# Recognizing an acidic helical surface on an XRE family regulator

A surface that mixes carboxylates with exposed hydrocarbon poses a double problem: a partner has to cover the nonpolar patches without stranding nearby charges away from water. The target here, a bacterial transcriptional regulator of the XRE family, presents such a surface across its helices and loops.

Target sequence: MTAQIIKRNGKPEYAVLPYDEYQDMVARLEDLEDIAAADEVMAALKRGEEELIPAELGDALMQGESPIRVWRQYRGVTQAALANAAGITAAYVSQLEAGKRQPSVEVLRAMARKLSVDIDDLLSAAAD

The starting design is an 86-residue minibinder: MNLSIVLRRAPGPEPRFYFAATLRDDDGNVVYEAPSLRLRKERVVRGFLKRLIQAAEEHGLPEAAAALRAILDALDRGELDFVRIQ

The predicted pose of the binder on its target:
């Protein structure tokens, strides 16, 4: 007997159970929800609704290559095309990829839109 | 080595994880694989880790399960920026 039921107007309204059983139930629900979320990503991948990151792209990002350059090259976008989309010069794009300049949020947003990524995908792991 | 995993938390206002993992049995057969993914929710990362732990336990791979649990614990404590095994 694990739960005591409290009724109001003849309808079950509350259940009283040992706190340890409540904690176990919540933890198991969280496990199931987490697993379902991962399963849905895998299902979305099979439906073509999720994007794989090629190993080469992931390696380049982990080695500290410019995220702007890495994503631009992966998308097949020229520096000139990216510059036009962001309202800046190709020379400025080259400086951003070399880490010589930091882009404004407005420039980042335009580049992210052109490259079909999130703004955060274009941020480097800045050293502290 | 039974477990190959890379997990990186990217900087920024929205959480983002770069994640890939392969779990193999002692014969080298893949028993679970999460391909290289950009994940936007920590819940999804926890889900993959839990699936990997489940597979490791089902296939009698206790060292892999222990490593995966350590990674999951570090993630839950907010102490994980980067992990690579293999």
């Amino acid at each position: 007997m694990t739960a005591q039921i409290i009724k109001r107007n003849g309808k079950p309204e509350y259940a009283v159970l040992p706190y340890d059983e409540y904690q176990d139930m919540v933890a198991r629900l969280e496990d199931l929800e987490d697993i379902a979320a991962a399963d849905e990503v895998m299902a979305a991948l099979k439906r073509g609704e999720e994007e794989l990151i090629p190993a080469e792209l992931g390696d380049a990002l982990m080695q500290g290559e410019s995220p702007i350059r890495v994503w631009r090259q992966y998308r097949g976008v020229t520096q000139a095309a990216l510059a036009n989309a962001a309202g800046i010069t190709a020379a400025y794009v080259s400086q951003l990829e070399a880490g010589k300049r930091q882009p404004s949020v407005e420039v980042l947003r335009a580049m992210a839109r052109k490259l079909s990524v999130d703004i955060d995908d274009l941020l480097s792991a800045a050293a502290d | 080595m039974n477990l190959s995993i890379v997990l990186r938390r990217a900087p920024g206002p929205e959480p983002r994880f770069y994640f890939a993992a392969t779990l193999r049995d002692d014969d080298g057969n893949v028993v679970y694989e999460a391909p290289s993914l950009r994940l936007r929710k920590e819940r999804v990362v926890r889900g993959f880790l839990k699936r990997l732990i489940q597979a490791a336990e089902e296939h009698g791979l206790p060292e892999a399960a222990a490593a995966l649990r350590a990674i999951l614990d570090a993630l839950d404590r907010g102490e994980l920026d980067f992990v690579r095994i293999q």

All structures and outcomes here are computed predictions, not measurements. Each design makes replacements in the incumbent, the best binder so far.

## A10L/V44I

Binder A10, in a loop, has no steady contact with the target, while V44 in the first helix rests on target A37 and V41. Predicted affinity is essentially unchanged, and the starting design remains the incumbent. L10 finds no lasting partner and I44 covers the same patch as valine, which apparently has room for the extra carbon.

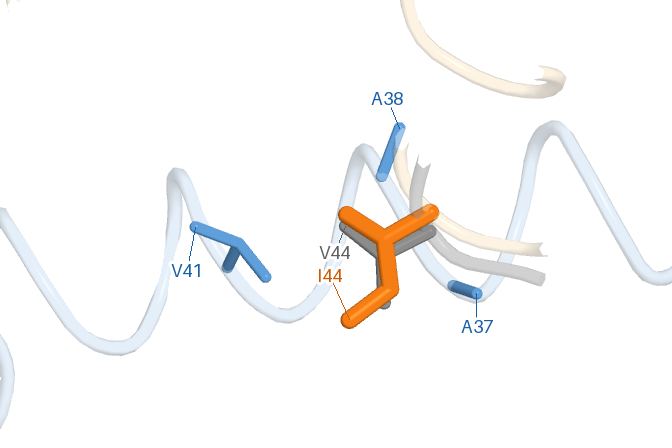
V44I beside target A37, A38 and V41, with the old side chain in gray, the new one in orange and target residues in blue. Only one of the repeated predictions is pictured each time, with dashes for its possible hydrogen bonds; the text counts only contacts that most of the models share.

## R38K/F48N

Binder strand residue R38 forms salt bridges with target E51 and D121 and lies against I53, close to the like charge of R75. In the binder's first helix, F48 covers target A38, V41 and M42. The pair leaves predicted affinity about the same and is not kept. K38 rests on target W71 and D121 without salt bridges, and N48 only grazes A38. The contacts do not explain why these losses cost so little.

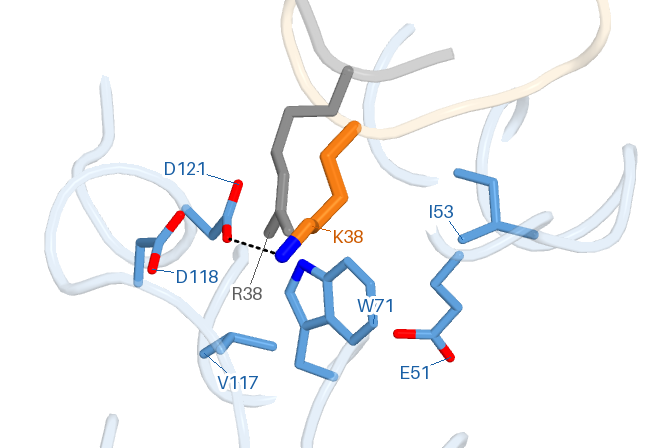
R38K among target E51, I53, W71 and D121.

## P13A/Y18S

Binder loop residue P13 brushes target D120, and Y18, on the second strand, lies on target L61 and hydrogen-bonds to D121. Predicted affinity is lower, so the incumbent stands. Neither new residue holds a contact, and binder S36 loses a hydrogen bond to the target I53 backbone. Removing the ring plausibly uncovers nonpolar surface, though a loop loosened by losing proline could contribute.

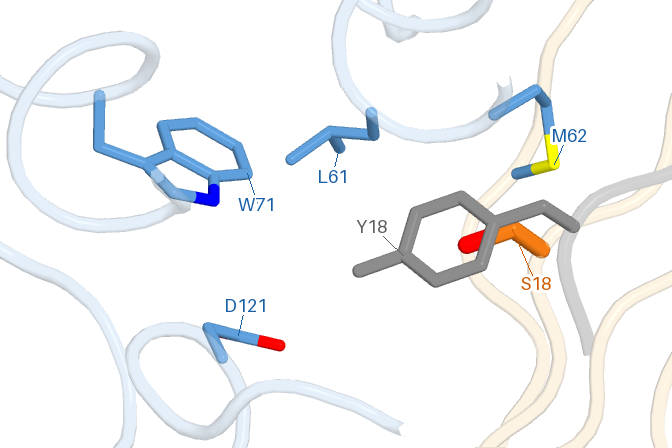
Y18S near target L61, M62, W71 and D121.

## S36N/L37Q/R43S

Binder loop residue S36 hydrogen-bonds to the target I53 backbone through both main chain and side chain, and L37 lightly touches target V41 and the E50 to I53 stretch. Binder R43, in the first helix, pairs with target E33 and D34 and rests on A37. This design has lower predicted affinity and is dropped. N36 keeps the main-chain bond but not the side-chain one, Q37 makes only glancing contacts, and S43 scarcely reaches target D34. Lost polar contacts at either site could be responsible.

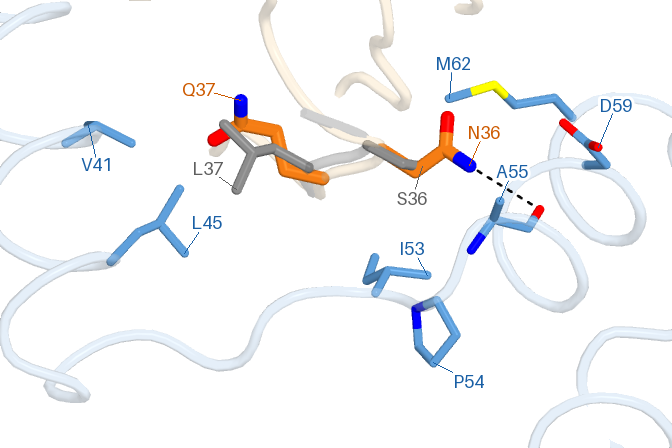
S36N and L37Q beside target V41, L45, I53 and A55.

## G47S/K50S/R51I

Along the binder's first helix, G47 skims target D34, I35 and A38. K50 pairs with target D31 and D34, R51 with target D39, and both lean on I35. Predicted affinity is far lower, and the replacements are discarded. The binder can no longer be placed reliably, so there are no new contacts to read. Lost charge pairing and crowding at the glycine position are both possible causes.

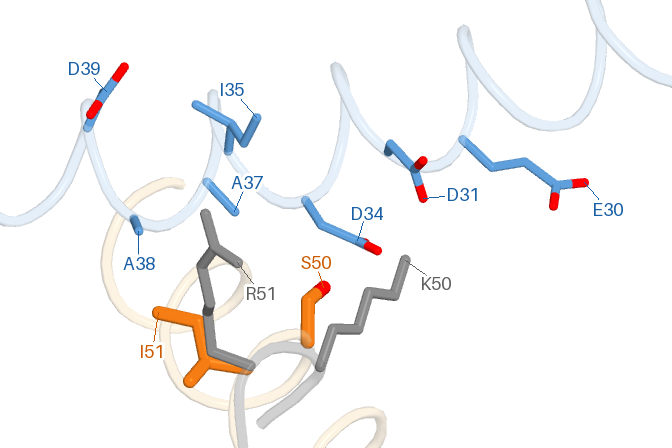
K50S and R51I with target D31, D34, I35 and D39.

## G12S/L37M/R46L

Binder loop residue G12 grazes target L123, L37 sits loosely by target V41, and helix residue R46 forms a salt bridge with target D34. Predicted affinity barely moves, leaving the incumbent in place. S12 hydrogen-bonds to target D120, M37 settles on V41, and L46 still touches D34 without charge pairing. Small gains may offset a small loss.

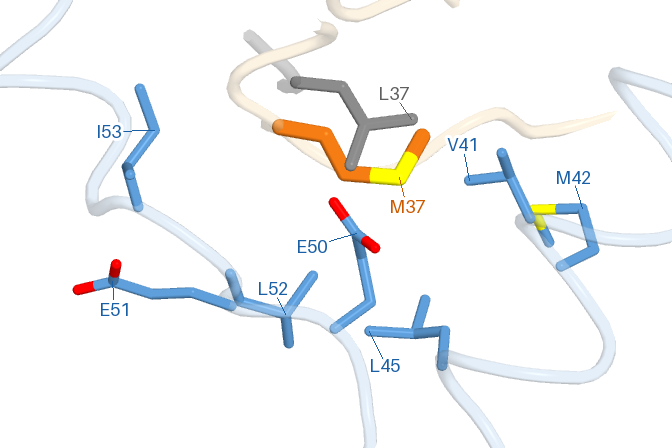
L37M near target V41, M42, L45 and L52.

## R43S/K50L/R51F

These basic residues of the binder helix pair with target E33 and D34 (R43), D31 and D34 (K50), and D39 (R51). Replacing them together lowers predicted affinity, and the design is set aside. L50 still lies on target D31 and I35, but S43 and F51 make only faint contact. Binder R46 picks up target D31, while binder R38 lets go of E51. This acidic helix seems to prefer a partner that retains more positive charge.

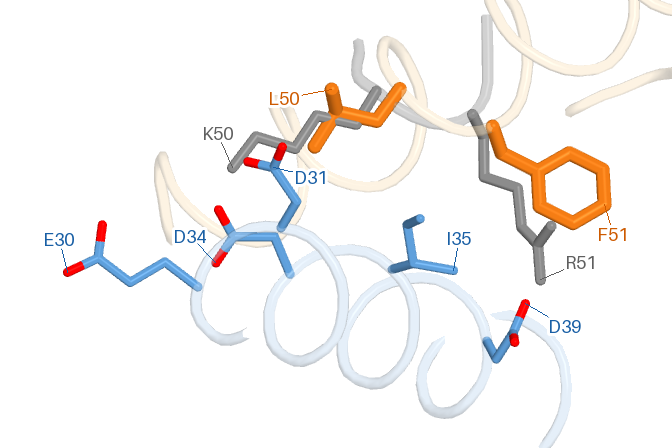
K50L and R51F facing target D31, D34, I35 and D39.

## V6I/R51N

Binder V6, on the first strand, touches target M62, and R51 spans target I35 and D39. With predicted affinity about level, neither replacement is adopted. I6 has no steady contact, whereas N51 stays on I35 and hydrogen-bonds to D39. A neutral polar group appears able to stand in for this salt bridge.

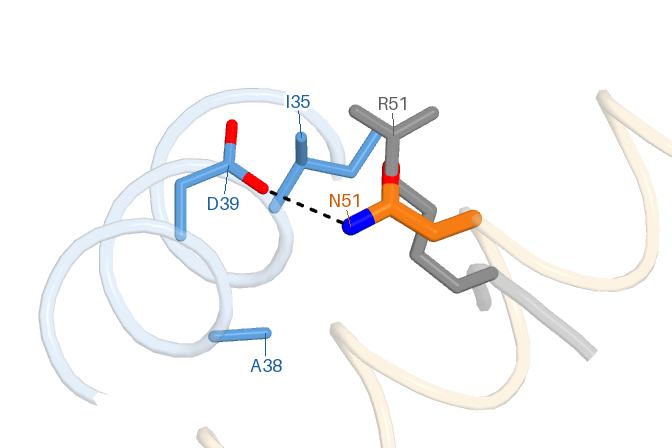
R51N beside target I35, A38 and D39.

## P62D

Binder P62 lies in the second helix and makes no regular contact with the target. Predicted affinity is much the same, and the incumbent keeps its proline. D62 also lacks a partner, probably leaving its charge too far from the target's acids to matter.

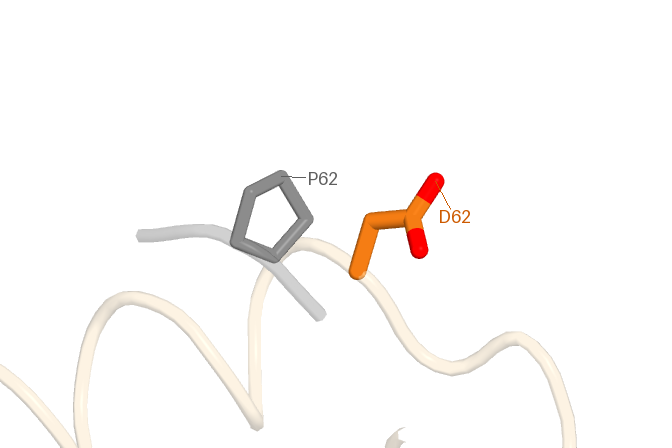
P62D, with no target residue near enough to be drawn.

## F19M

Binder F19, on the second strand, does not engage the target. There is no appreciable change in predicted affinity, and the replacement is not retained. M19 is equally uninvolved. Side chains alternate faces along a strand, so this one probably points away from the surface that binder Y18 meets.

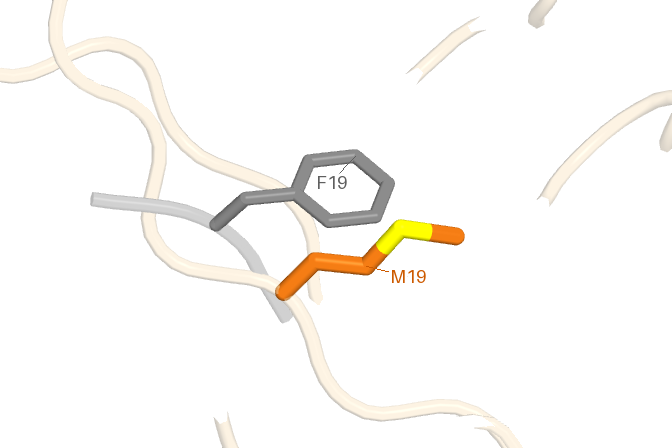
F19M, with no target residue within drawing range.

## R8M/N29T/R43Q

Binder R8, on the first strand, rests on target M62, loop residue N29 has no partner, and R43 pairs with target E33 and D34. Predicted affinity is higher, and this design becomes the incumbent. M8 spreads across target G58, D59 and M62. Q43 hydrogen-bonds to target D34 and stays on A37, while T29 remains out of contact. Methionine may fit the shallow patch better, and glutamine preserves contacts that serine could not, but the individual contributions are not separated.

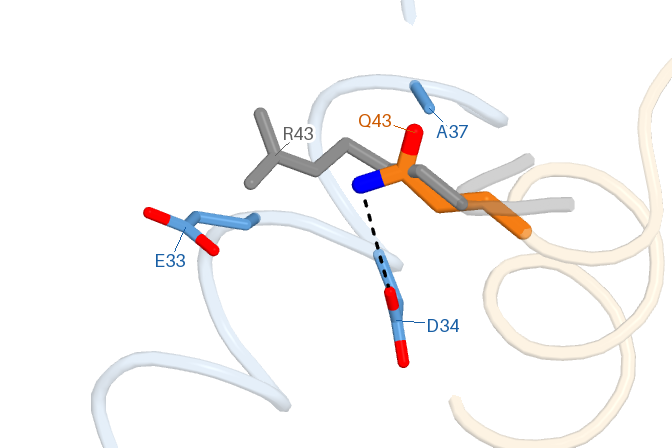
R43Q beside target E33, D34 and A37.

## E14H

Binder loop residue E14 lies against target D120, putting like charges side by side. This single replacement gives higher predicted affinity and is carried forward. H14 touches the same aspartate and no new contacts appear, so relief of charge repulsion is the likeliest reason.

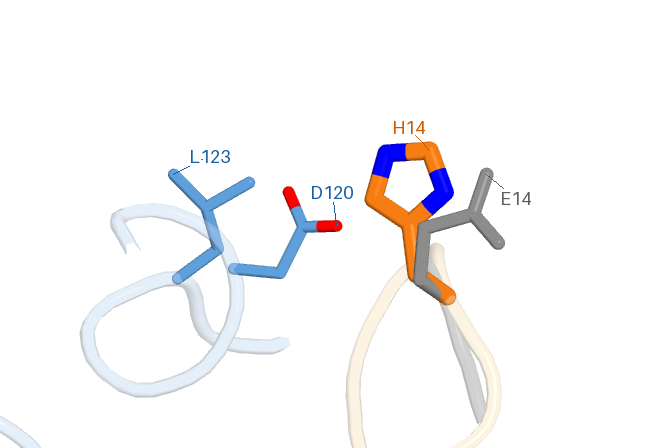
E14H near target D120 and L123.

## V6L/R16Y

In the incumbent, V6 only brushes target A55, while loop residue R16 forms salt bridges with target D118, D120 and D121. Predicted affinity comes out lower, and both replacements are rejected. L6 has no steady partner, Y16 hardly meets D120 and D121, and binder M8 loses target A55 and D59. The main cost is probably the missing positive charge at the aspartate cluster.

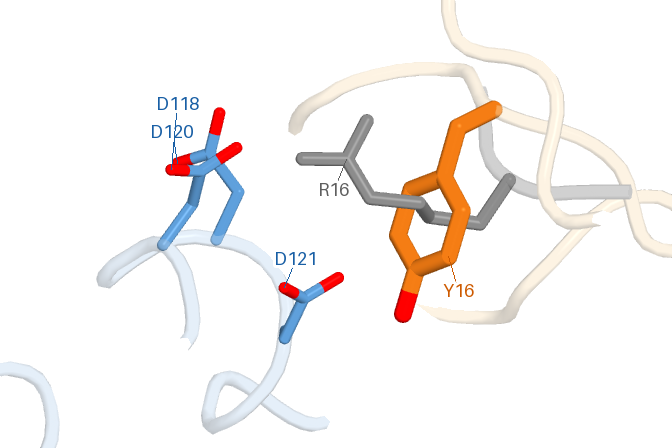
R16Y facing target D118, D120 and D121.

## Y18F/V44I

Binder Y18 now lies among target I53, L57, G58 and L61, without its earlier hydrogen bond, and V44 covers target A37 and V41. The result is higher predicted affinity and a new incumbent. F18 and I44 keep those same partners. Shedding an unpaired hydroxyl in a nonpolar pocket is an attractive explanation, since V44I made little difference alongside A10L, but neither replacement is tested alone.

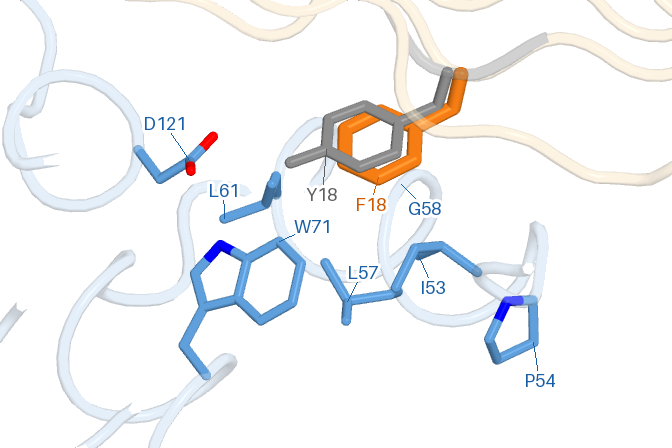
Y18F among target I53, L57, G58 and L61.

## H14Y

Binder H14 rests against target D120. Predicted affinity holds about steady, so histidine stays. Y14 keeps that contact and extends to target L123 without evident benefit. This fits the idea that the earlier gain came from removing the acid more than from any particular ring.

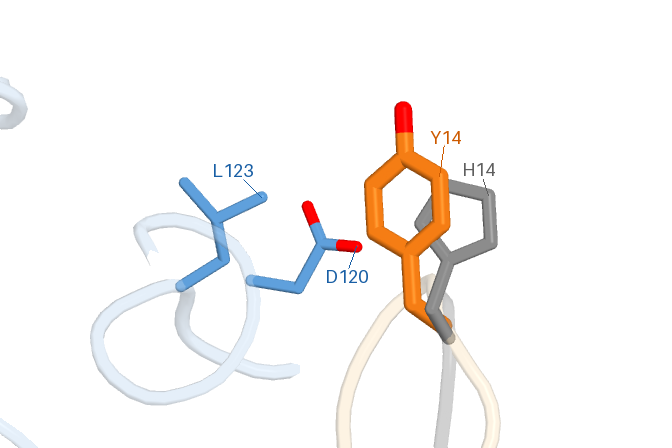
H14Y beside target D120 and L123.

## R16Y/I44K/G47M

Binder R16 pairs with target D118 and D121, I44 covers target A37 and V41, and G47 skims target D34, I35 and A38. Predicted affinity is far lower, and the incumbent is retained. No trustworthy arrangement of the complex emerges. The design removes a paired charge, puts lysine against a nonpolar patch and adds bulk where the helices approach closely, any of which could contribute.

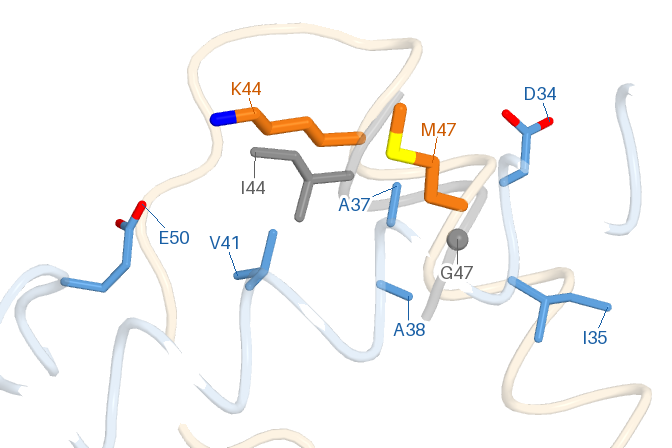
G47M and I44K with target D34, I35, A37, A38 and V41.

## F18D/R38K

Binder F18 occupies the pocket of target I53, L57, G58 and L61, while R38 lies on target I53 and W71 and pairs with D121. The design is discarded, its predicted affinity being far lower. K38 preserves arginine's contacts, including the salt bridge, but D18 scarcely touches the pocket, and binder M8 and A10 lose contacts nearby. Since R38K was tolerated earlier, suspicion falls on the carboxylate, which is costly to bury in hydrocarbon near target D121.

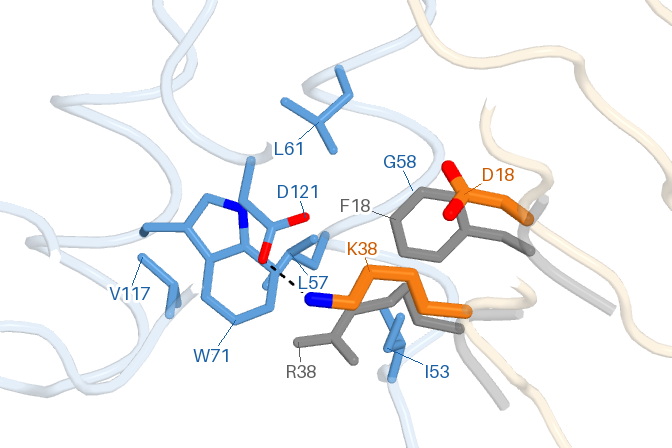
R38K and F18D among target I53, L57, L61, W71 and D121.

## M8Y/S36A

Binder M8 stretches over target A55, G58, D59 and M62, and the S36 hydroxyl bonds to the target backbone at I53 and A55. Lower predicted affinity leaves the incumbent unchanged. Y8 shifts to target L61 and M62, and A36 retains only the main-chain bond to I53. A rigid ring may follow this surface less well than methionine, and the missing hydroxyl could matter as much.

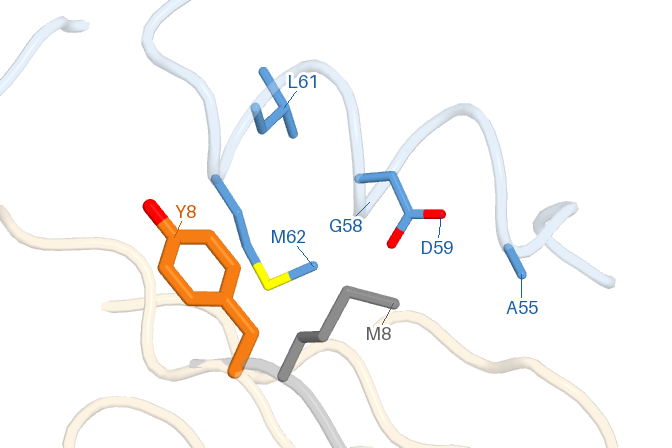
M8Y near target A55, G58, D59, L61 and M62.

## A10L/F18V/R38H

Binder A10 now touches target L61, F18 fills the adjoining pocket, and R38 pairs with target D121. Predicted affinity is lower, and the replacements are not kept. L10 broadens its contact to target G58 and M62, but V18 only grazes the pocket, and H38 stays on target I53 and W71 without the salt bridge. Extra contact at the edge apparently cannot make up for these losses.

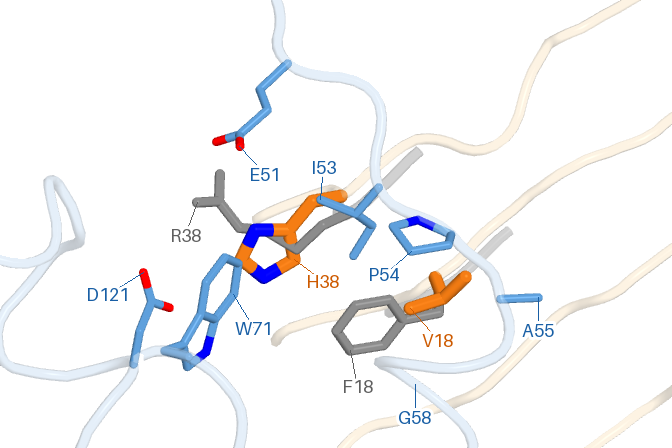
R38H and F18V beside target I53, A55, G58, W71 and D121.

## What the target wants from a binder

The best design carries R8M/E14H/Y18F/N29T/R43Q/V44I. Its modelled interface is confident, and its predicted affinity is far higher than that of the starting design.

Final sequence: MNLSIVLMRAPGPHPRFFFAATLRDDDGTVVYEAPSLRLRKEQIVRGFLKRLIQAAEEHGLPEAAAALRAILDALDRGELDFVRIQ

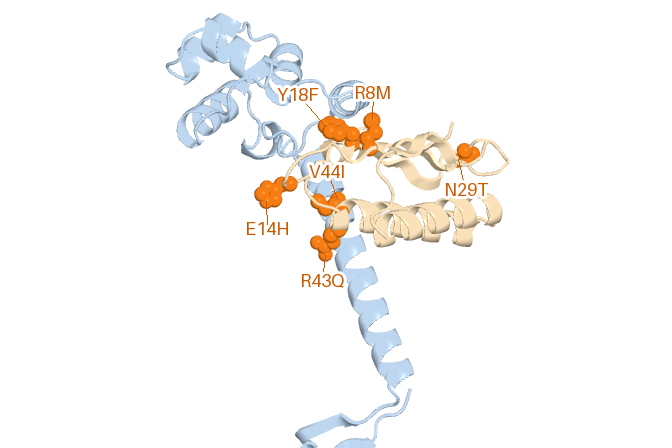
The final complex, with the target in pale blue, the binder in pale orange and side chains that differ from the start as orange spheres.

The predictions favor a nonpolar center flanked by partners for the target's acids. At the center, they prefer binders with phenylalanine at 18 against target I53, L57, G58 and L61, methionine at 8 across A55, G58, D59 and M62, and serine at 36 bonding to the target backbone. At the target's D118, D120 and D121 cluster, they favor arginine at binder position 16, a long basic side chain at 38 and a neutral residue at 14, the only gain traced to a single replacement.

Along the binder's first helix, the favored pattern is isoleucine or valine at 44, glycine at 47, a long polar side chain at 43 and some positive charge, such as K50, facing target D31 and D34. Not every salt bridge appears necessary, since neutral residues at 43, 46 and 51 each occur in designs with no loss of predicted affinity.

The predictions disfavor an acid at binder position 14, small or acidic residues at 18, loss of the arginine at 16 or the hydroxyl at 36, and stripping several basic residues from the helix at once. Charge at 44 and side chains at 47 also warrant caution. Most of these warnings come from combined replacements, so they apply more firmly to the combinations than to any one position.